Scientist: The chemical problem on feruloyl-CoA 6-hydroxylase is to satisfy the backbone hydrogen bonds of its strands while covering greasy side chains interspersed with charges. We begin with a 67-residue minibinder.

Target: MKELSMRIVEMLGRSLKVDPSYYREYFVEGVLMLKCNFYPRCAEPEFTLGTGPHRDTNSHTILYQDDQVQGLQVFVDNQWKLVRPISHALVVAIGDTFQALTNKMYKSCLHRAVVNNEQERLSLAFFISPAEGKPIKAPEDLISIDKPRLYPEFTWSNLLYYIQNHYRADDATLQNFCKWLQST

Starting binder: MILQKFPGMIVISIEEFLKDSPGLDAKDVEKQLQRMAKKERKILKKKSKKEGGVVTAIYRAEDFKLD

The predicted pose of the binder on its target:
């Protein structure tokens, strides 16, 4: 799974015309966490969410899920769109930390998982975070007069500390974290 | 190829994702993912019956390497 993560960051670096090794260096000693979610069949799915709306605070997430069961949704254009389950495929989602590493050239996605009344659903979510001590900052290649730095320099450890003491992975976590960091 | 694309999220085939990765075979990688999913489904389905509702297991890299 770490090799898959490295390939993702190299692809993203190329798409931004940044040396792929810039991003790769963040994840050589990065943190990998696996969340396995089981969503049982629900008789009344309209009254229950599986996982509520959130943005991931880590760098990026690789998801392997049941290929015949709907559940994952992403918020686009003020509506929830289904991420269609597809066989032999992975879902790759950008989190708040990679948004900072790209100076918001890529934005983290707001997503949720819903339940249904016909089938259970299993997902394997691999959460990738950068090495804890490496300062997170976007490469100079992405900074210009028209696109100034949007985020202070921080570490994954700084963000983890903030999350643990303010306990919300929500729509505004990165913005509120940056305010907190600059006020202290 | 990218099979679905959203702001901040994509769906990509395992084969295309591994296209330029020497030493990694898409079928072998997916077999490992399927074994992991089968194992975790068995554990979590039992836990869900006992606790009710949605259940989660969380592993650090060192924890799931041993299995």
């Amino acid at each position: 799974m770490k090799e898959l993560s490295m390939r993702i960051v190299e692809m993203l670096g190329r798409s931004l015309k940044v040396d792929p090794s810039y991003y790769r260096e963040y994840f050589v000693e990065g943190v990998l966490m696996l969340k396995c979610n089981f969503y049982p069949r629900c008789a009344e799915p309209e009254f229950t969410l599986g996982t509520g709306p959130h943005r991931d605070t880590n760098s990026h997430t690789i998801l392997y899920q049941d290929d015949q069961v709907q559940g994952l949704q992403v918020f686009v254009d003020n509506q929830w769109k289904l991420v269609r389950p597809i066989s032999h495929a992975l879902v790759v989602a950008i989190g708040d930390t990679f948004q900072a590493l790209t100076n918001k050239m890529y934005k983290s996605c707001l997503h949720r998982a819903v339940v249904n009344n016909e089938q259970e659903r299993l997902s394997l979510a691999f959460f990738i975070s950068p090495a804890e001590g490496k300062p997170i900052k976007a490469p100079e290649d992405l900074i210009s007069i028209d696109k100034p730095r949007l985020y202070p320099e921080f570490t994954w450890s700084n963000l983890l500390y903030y999350i643990q003491n303010h306990y919300r992975a929500d729509d505004a976590t990165l913005q509120n974290f940056c305010k907190w960091l600059q006020s202290t | 190829m990218i099979l679905q694309k959203f702001p901040g999220m994509i769906v990509i085939s395992i084969e295309e994702f591994l296209k330029d990765s020497p030493g990694l075979d898409a079928k072998d990688v997916e077999k490992q993912l399927q074994r992991m999913a089968k194992k975790e489904r068995k554990i979590l389905k039992k836990k869900s019956k006992k606790e009710g509702g949605v259940v989660t297991a969380i592993y650090r890299a060192e924890d799931f390497k041993l299995d």

Colleague: All structures and binding effects here are computed, not measured. Three-letter residue names refer to the target unless we say they are the binder's.

Scientist: In the binder, isoleucine 14 touches Tyr64, His88, Ala89 and Leu90, and phenylalanine 17 touches Leu4, Ile8 and Leu90. What about isoleucine 14 to tyrosine with phenylalanine 17 to leucine?

Colleague: The pair is predicted to be neutral. The tyrosine loses Tyr64 and the leucine loses Leu90, but both still cover nonpolar surface, which may suffice.

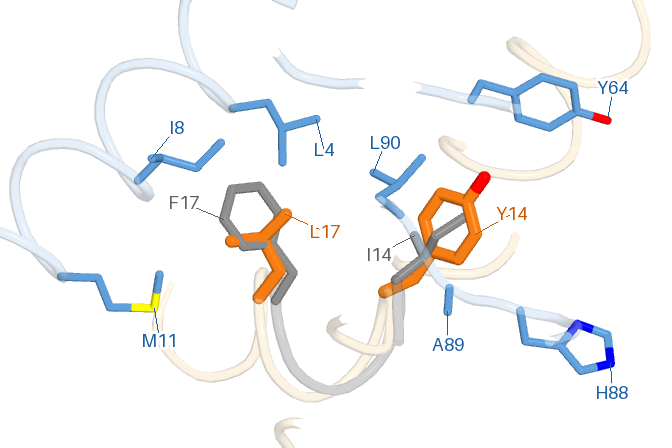
Isoleucine 14 to tyrosine and phenylalanine 17 to leucine near Leu4 and Leu90, with old side chains gray, new ones orange and target residues blue. Dashes in these pictures mark polar contacts in a single prediction; the text counts only contacts that most of the models share.

Scientist: Neutral changes are dropped, so the start remains the running best. What of glycine 8 to arginine, isoleucine 12 to phenylalanine and isoleucine 58 to leucine? The first two bond through their backbones to Ile94 and Leu90; the third touches Met33 and Lys35.

Colleague: Predicted affinity is about unchanged. The phenylalanine reaches Ile8, Leu90 and Val92, and the leucine keeps the old partners. The arginine adds contact but approaches positive Arg55 and Lys107, so repulsion may offset any gain.

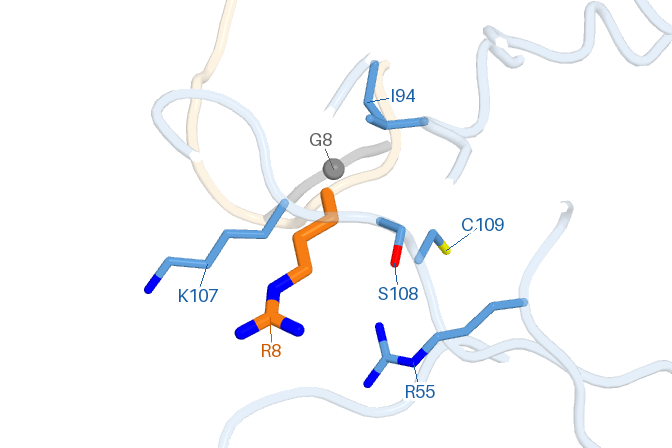
Glycine 8 to arginine beside Arg55 and Lys107.

Scientist: And isoleucine 14 to valine, with leucine 33 to phenylalanine where the leucine meets Tyr64 and Phe126?

Colleague: These are predicted to be neutral. The ring adds Met1 and Leu90 while the valine withdraws from Tyr64 and the His88 side chain, possibly an even trade.

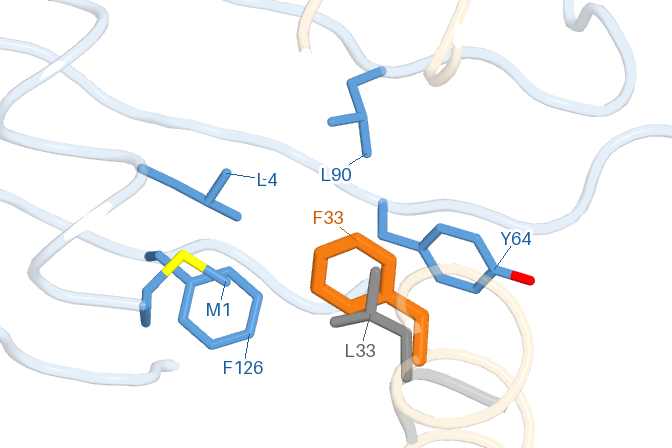
Leucine 33 to phenylalanine among Met1, Tyr64, Leu90 and Phe126.

Scientist: Consider leucine 24 to valine, methionine 36 to arginine and tyrosine 59 to histidine. The originals touch Glu3, Phe126, and Leu34 with Cys36, respectively.

Colleague: Predicted affinity holds level. The valine loses contact, the arginine lies against Leu34 and Leu124, and the histidine gives up Cys36. Its backbone bond to Leu34 survives and may matter more.

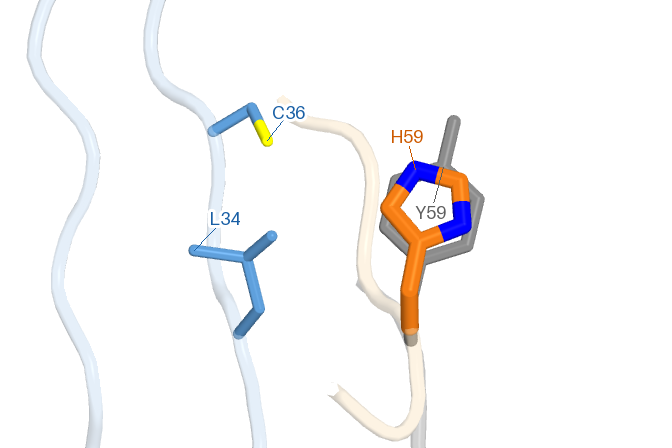
Tyrosine 59 to histidine beside Leu34 and Cys36.

Scientist: How about glycine 8 to alanine, leucine 18 to phenylalanine and leucine 24 to asparagine? Leucine 18 rests on Leu4.

Colleague: The set is predicted to be neutral. Alanine touches Ile94, Ser108 and Cys109, phenylalanine adds Arg7, and asparagine lets go of Glu3. These contacts may count for little.

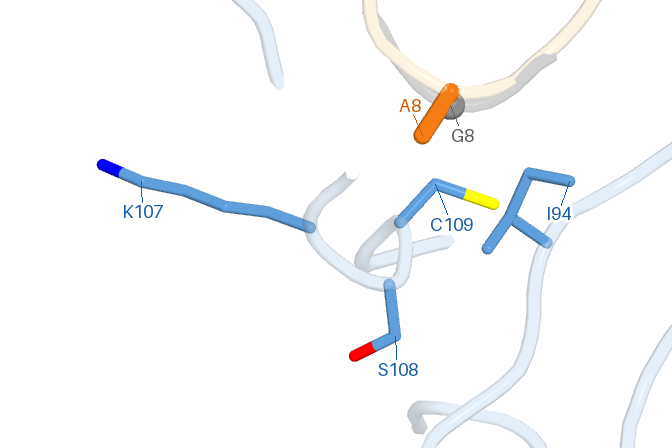
Glycine 8 to alanine near Ile94, Ser108 and Cys109.

Scientist: Suppose we take phenylalanine 17 to methionine and isoleucine 58 to valine, at the Leu4 and Met33 patches?

Colleague: Predicted affinity barely moves. Methionine still covers Leu4, Ile8 and Leu90, and valine still meets Met33 and Lys35. Position 17 apparently needs no ring.

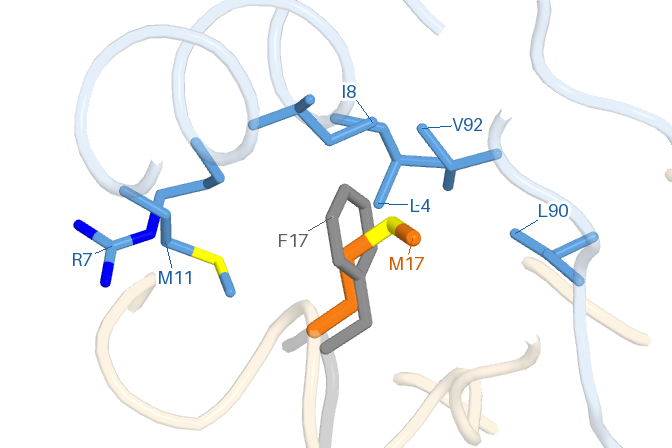
Phenylalanine 17 to methionine near Leu4, Ile8 and Leu90.

Scientist: What about valine 11 to tryptophan, aspartate 20 to valine and phenylalanine 64 to valine? Valine 11 grazes the surface around Ile86, the aspartate's backbone bonds to Arg7, and the phenylalanine covers Leu32 and Leu34.

Colleague: Together they are predicted to be neutral. Tryptophan settles against Leu72, Val83, Ile86 and Val91, perhaps compensating as the new valines give up the Arg7 bond and Leu32.

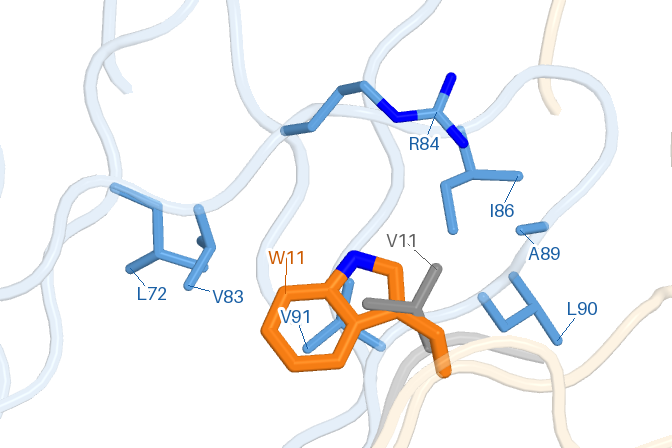
Valine 11 to tryptophan among Leu72, Val83, Ile86 and Val91.

Scientist: Methionine 9 nestles among Leu72, Val83, Val91, Ala93, Cys109 and His111. What follows from methionine 9 to phenylalanine, valine 11 to arginine and methionine 36 to serine?

Colleague: Predicted affinity is lower, so they are discarded. Phenylalanine loses His111, and serine leaves Phe126. Arginine bonds to the Arg84 backbone, while the binder's Gln4 loses that bond and its Ile86 contact. A charge on greasy surface, a rigid ring or lost coverage could each be responsible.

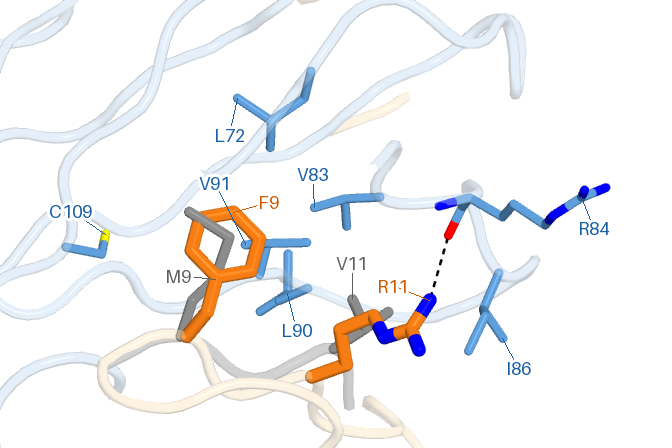
Methionine 9 to phenylalanine and valine 11 to arginine near Leu72, Arg84 and Val91.

Scientist: And leucine 3 to phenylalanine, isoleucine 10 to arginine and phenylalanine 64 to leucine? Leucine 3 touches Ile86, and isoleucine 10 lies against Val92.

Colleague: This round is predicted to be neutral. The ring adds Ala89, and the new leucine retains only Leu34. Arginine loses side-chain contact with Val92 but keeps the backbone bond, suggesting that strand pairing matters more there.

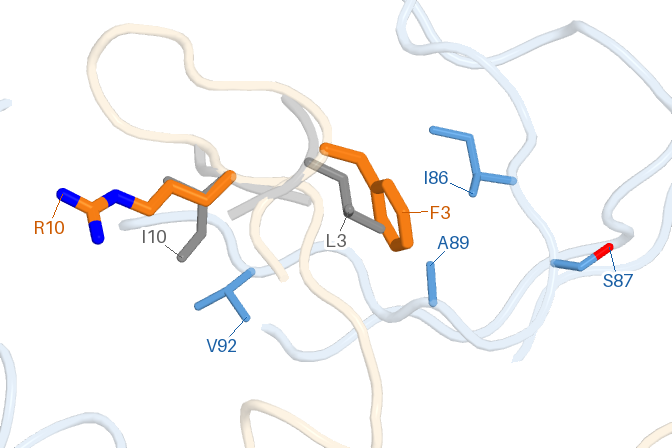
Leucine 3 to phenylalanine and isoleucine 10 to arginine near Ile86, Ala89 and Val92.

Scientist: What if leucine 3 to phenylalanine and leucine 24 to valine accompany glutamate 30 to aspartate? The glutamate hydrogen-bonds to Tyr64 and His88.

Colleague: Predicted affinity stays much the same. The ring again adds Ala89, and valine only brushes Glu3. The shorter acid holds His88 alone, so the Tyr64 bond looks dispensable.

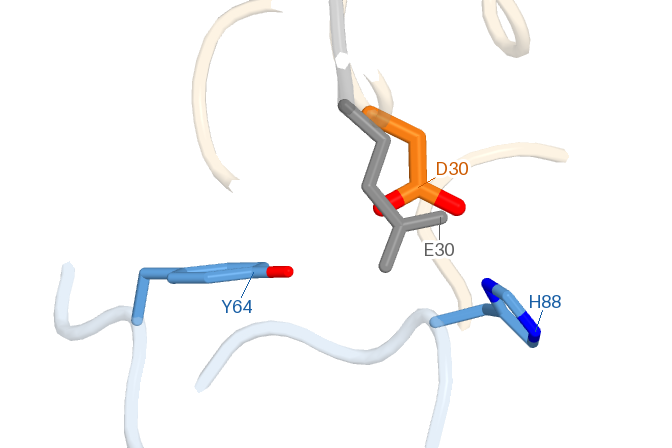
Glutamate 30 to aspartate beside Tyr64 and His88.

Scientist: Valine 54 touches Tyr39 and Gly50, and alanine 61 pairs its backbone with Leu32. How do valine 54 to isoleucine and alanine 61 to leucine fare?

Colleague: They are predicted to be neutral. Isoleucine keeps the same partners, and leucine reaches Met1, Leu32, Leu34 and Phe126. However, the binder's Ile58 loses Met33 and its Phe64 loses Leu32, so coverage may simply be redistributed.

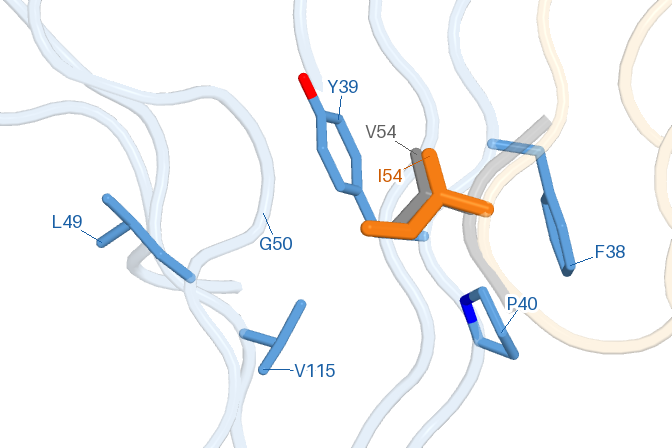
Valine 54 to isoleucine near Tyr39 and Gly50.

Scientist: Take leucine 33 to phenylalanine, glycine 53 to serine and tyrosine 59 to phenylalanine. The glycine only skims Phe38 and Pro40.

Colleague: Predicted affinity shows no real shift. Position 33 gains Leu90, serine stays marginal, and position 59 loses Cys36. The larger ring at 33 again seems merely tolerated.

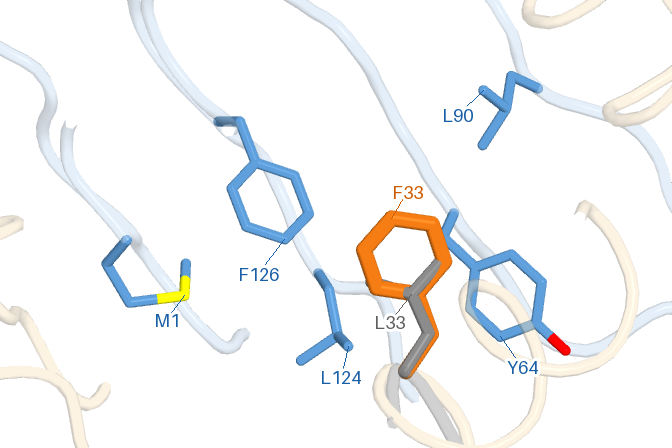
Leucine 33 to phenylalanine near Tyr64, Leu90 and Phe126.

Scientist: What about isoleucine 14 to valine, arginine 41 to alanine and isoleucine 58 to alanine? The arginine touches Leu122 and forms salt bridges with Asp66 and Glu120.

Colleague: That combination is predicted to be deleterious and is dropped. Both bridges vanish, and alanine 58 leaves Met33 and scarcely reaches Lys35. Valine 14, touching Ala89 and Leu90, appeared in a neutral round, so suspicion falls on the alanines, though neither is isolated.

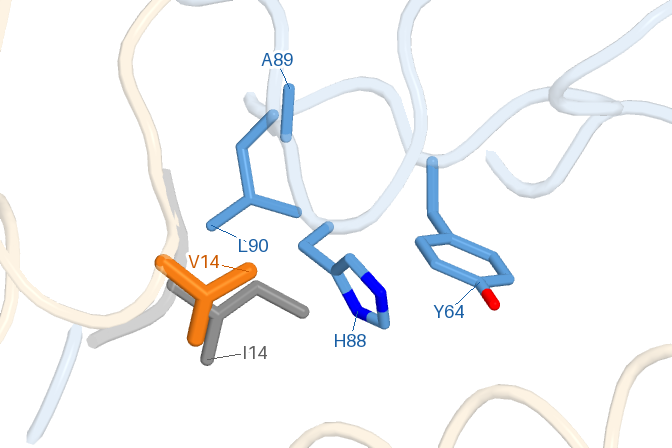
Isoleucine 14 to valine near Ala89 and Leu90.

Scientist: And isoleucine 14 to leucine, threonine 56 to serine and isoleucine 58 to glutamate? The threonine touches Lys35 and hydrogen-bonds to Asn37.

Colleague: Predicted affinity is higher, and all three enter the running best. Leucine keeps Leu90 and the His88 backbone bond, while serine touches Lys35 and Asn37 without the hydrogen bond. Glutamate forms a salt bridge with Lys35, which leucine, valine and alanine could not. That is a plausible cause, though the credit cannot be separated.

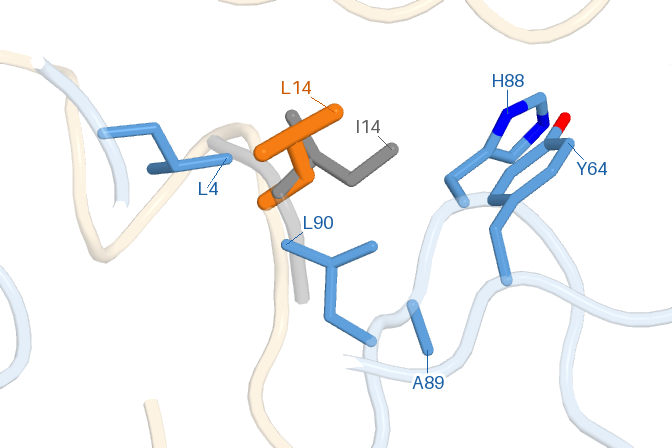
Isoleucine 14 to leucine near His88 and Leu90.

Scientist: On that design, what do glutamate 15 to lysine and phenylalanine 64 to tyrosine do? The glutamate has no lasting partner, and the phenylalanine now touches only Leu34.

Colleague: The pair is predicted to be beneficial and joins the running best. Lysine finds no partner either, tyrosine stays on Leu34, and the binder's Glu30 loses the target's Tyr64. The contacts do not explain the gain.

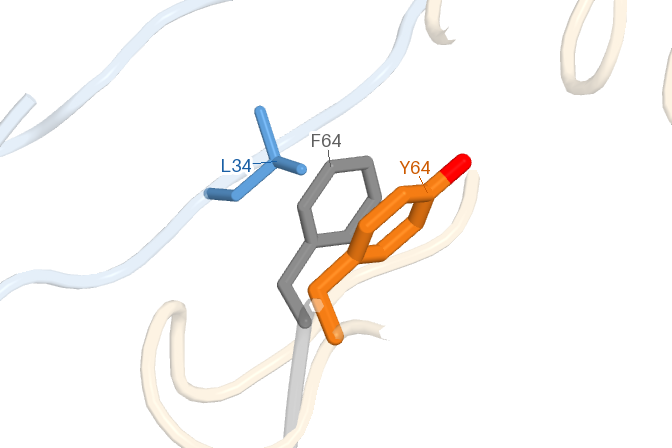
Phenylalanine 64 to tyrosine beside Leu34.

Scientist: What of isoleucine 10 to methionine and tyrosine 59 to valine, where the originals lie against Val92 and against Leu34 and Cys36?

Colleague: Predicted affinity is essentially unaltered, so the running best stands. Methionine adds Leu12, valine loses Cys36, and both keep their backbone bonds. The binder's Glu58 gains Met33 but loses its salt bridge, which cautions against crediting that bridge alone.

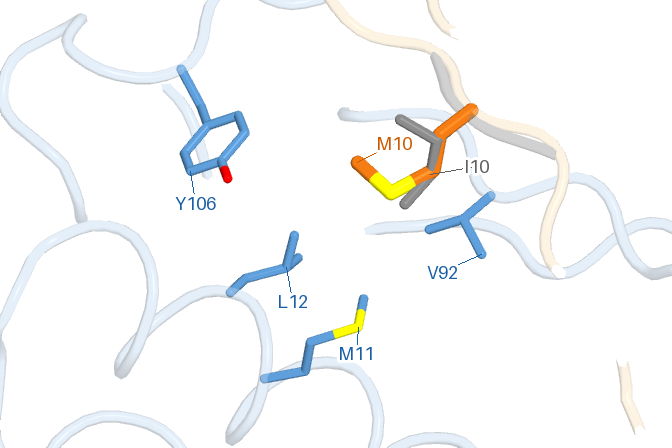
Isoleucine 10 to methionine near Leu12 and Val92.

Scientist: Which design is best overall?

Colleague: The one carrying the binder's Leu14, Lys15, Ser56, Glu58 and Tyr64. Its predicted affinity is far higher than the start's, and its modelled interface is confident.

Final binder: MILQKFPGMIVISLKEFLKDSPGLDAKDVEKQLQRMAKKERKILKKKSKKEGGVVSAEYRAEDYKLD

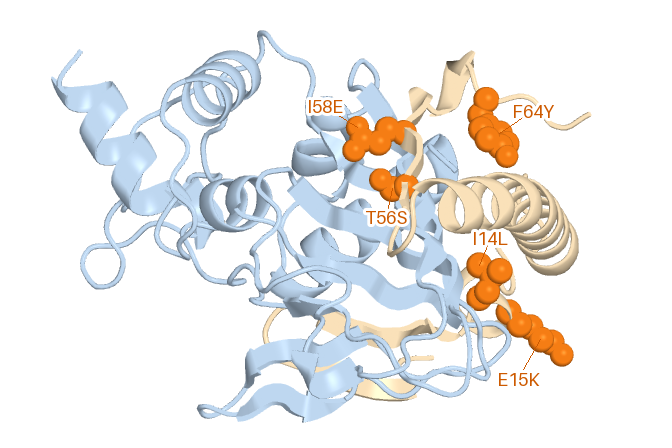
The whole final complex, with the target pale blue, the binder pale orange and side chains that differ from the start as orange spheres.

Scientist: What does this target want from a binder?

Colleague: The predictions favor backbone pairing along two stretches: binder positions 8 to 14 against Ile94 through His88, and 55 to 61 against Phe38 through Leu32. They favor nonpolar side chains at binder positions 9, 14, 17 and 33, with methionine at 9 and leucine at 14. Charges are best matched, with arginine 41 facing Asp66 and Glu120 and, more tentatively, glutamate 58 facing Lys35. Serine 56, lysine 15 and tyrosine 64 belong to favored combinations, for unclear reasons.

Extra hydrophobic bulk brings no clear predicted gain. The predictions argue against shrinking 41 and 58 to alanine together, and against combining phenylalanine 9, arginine 11 and serine 36.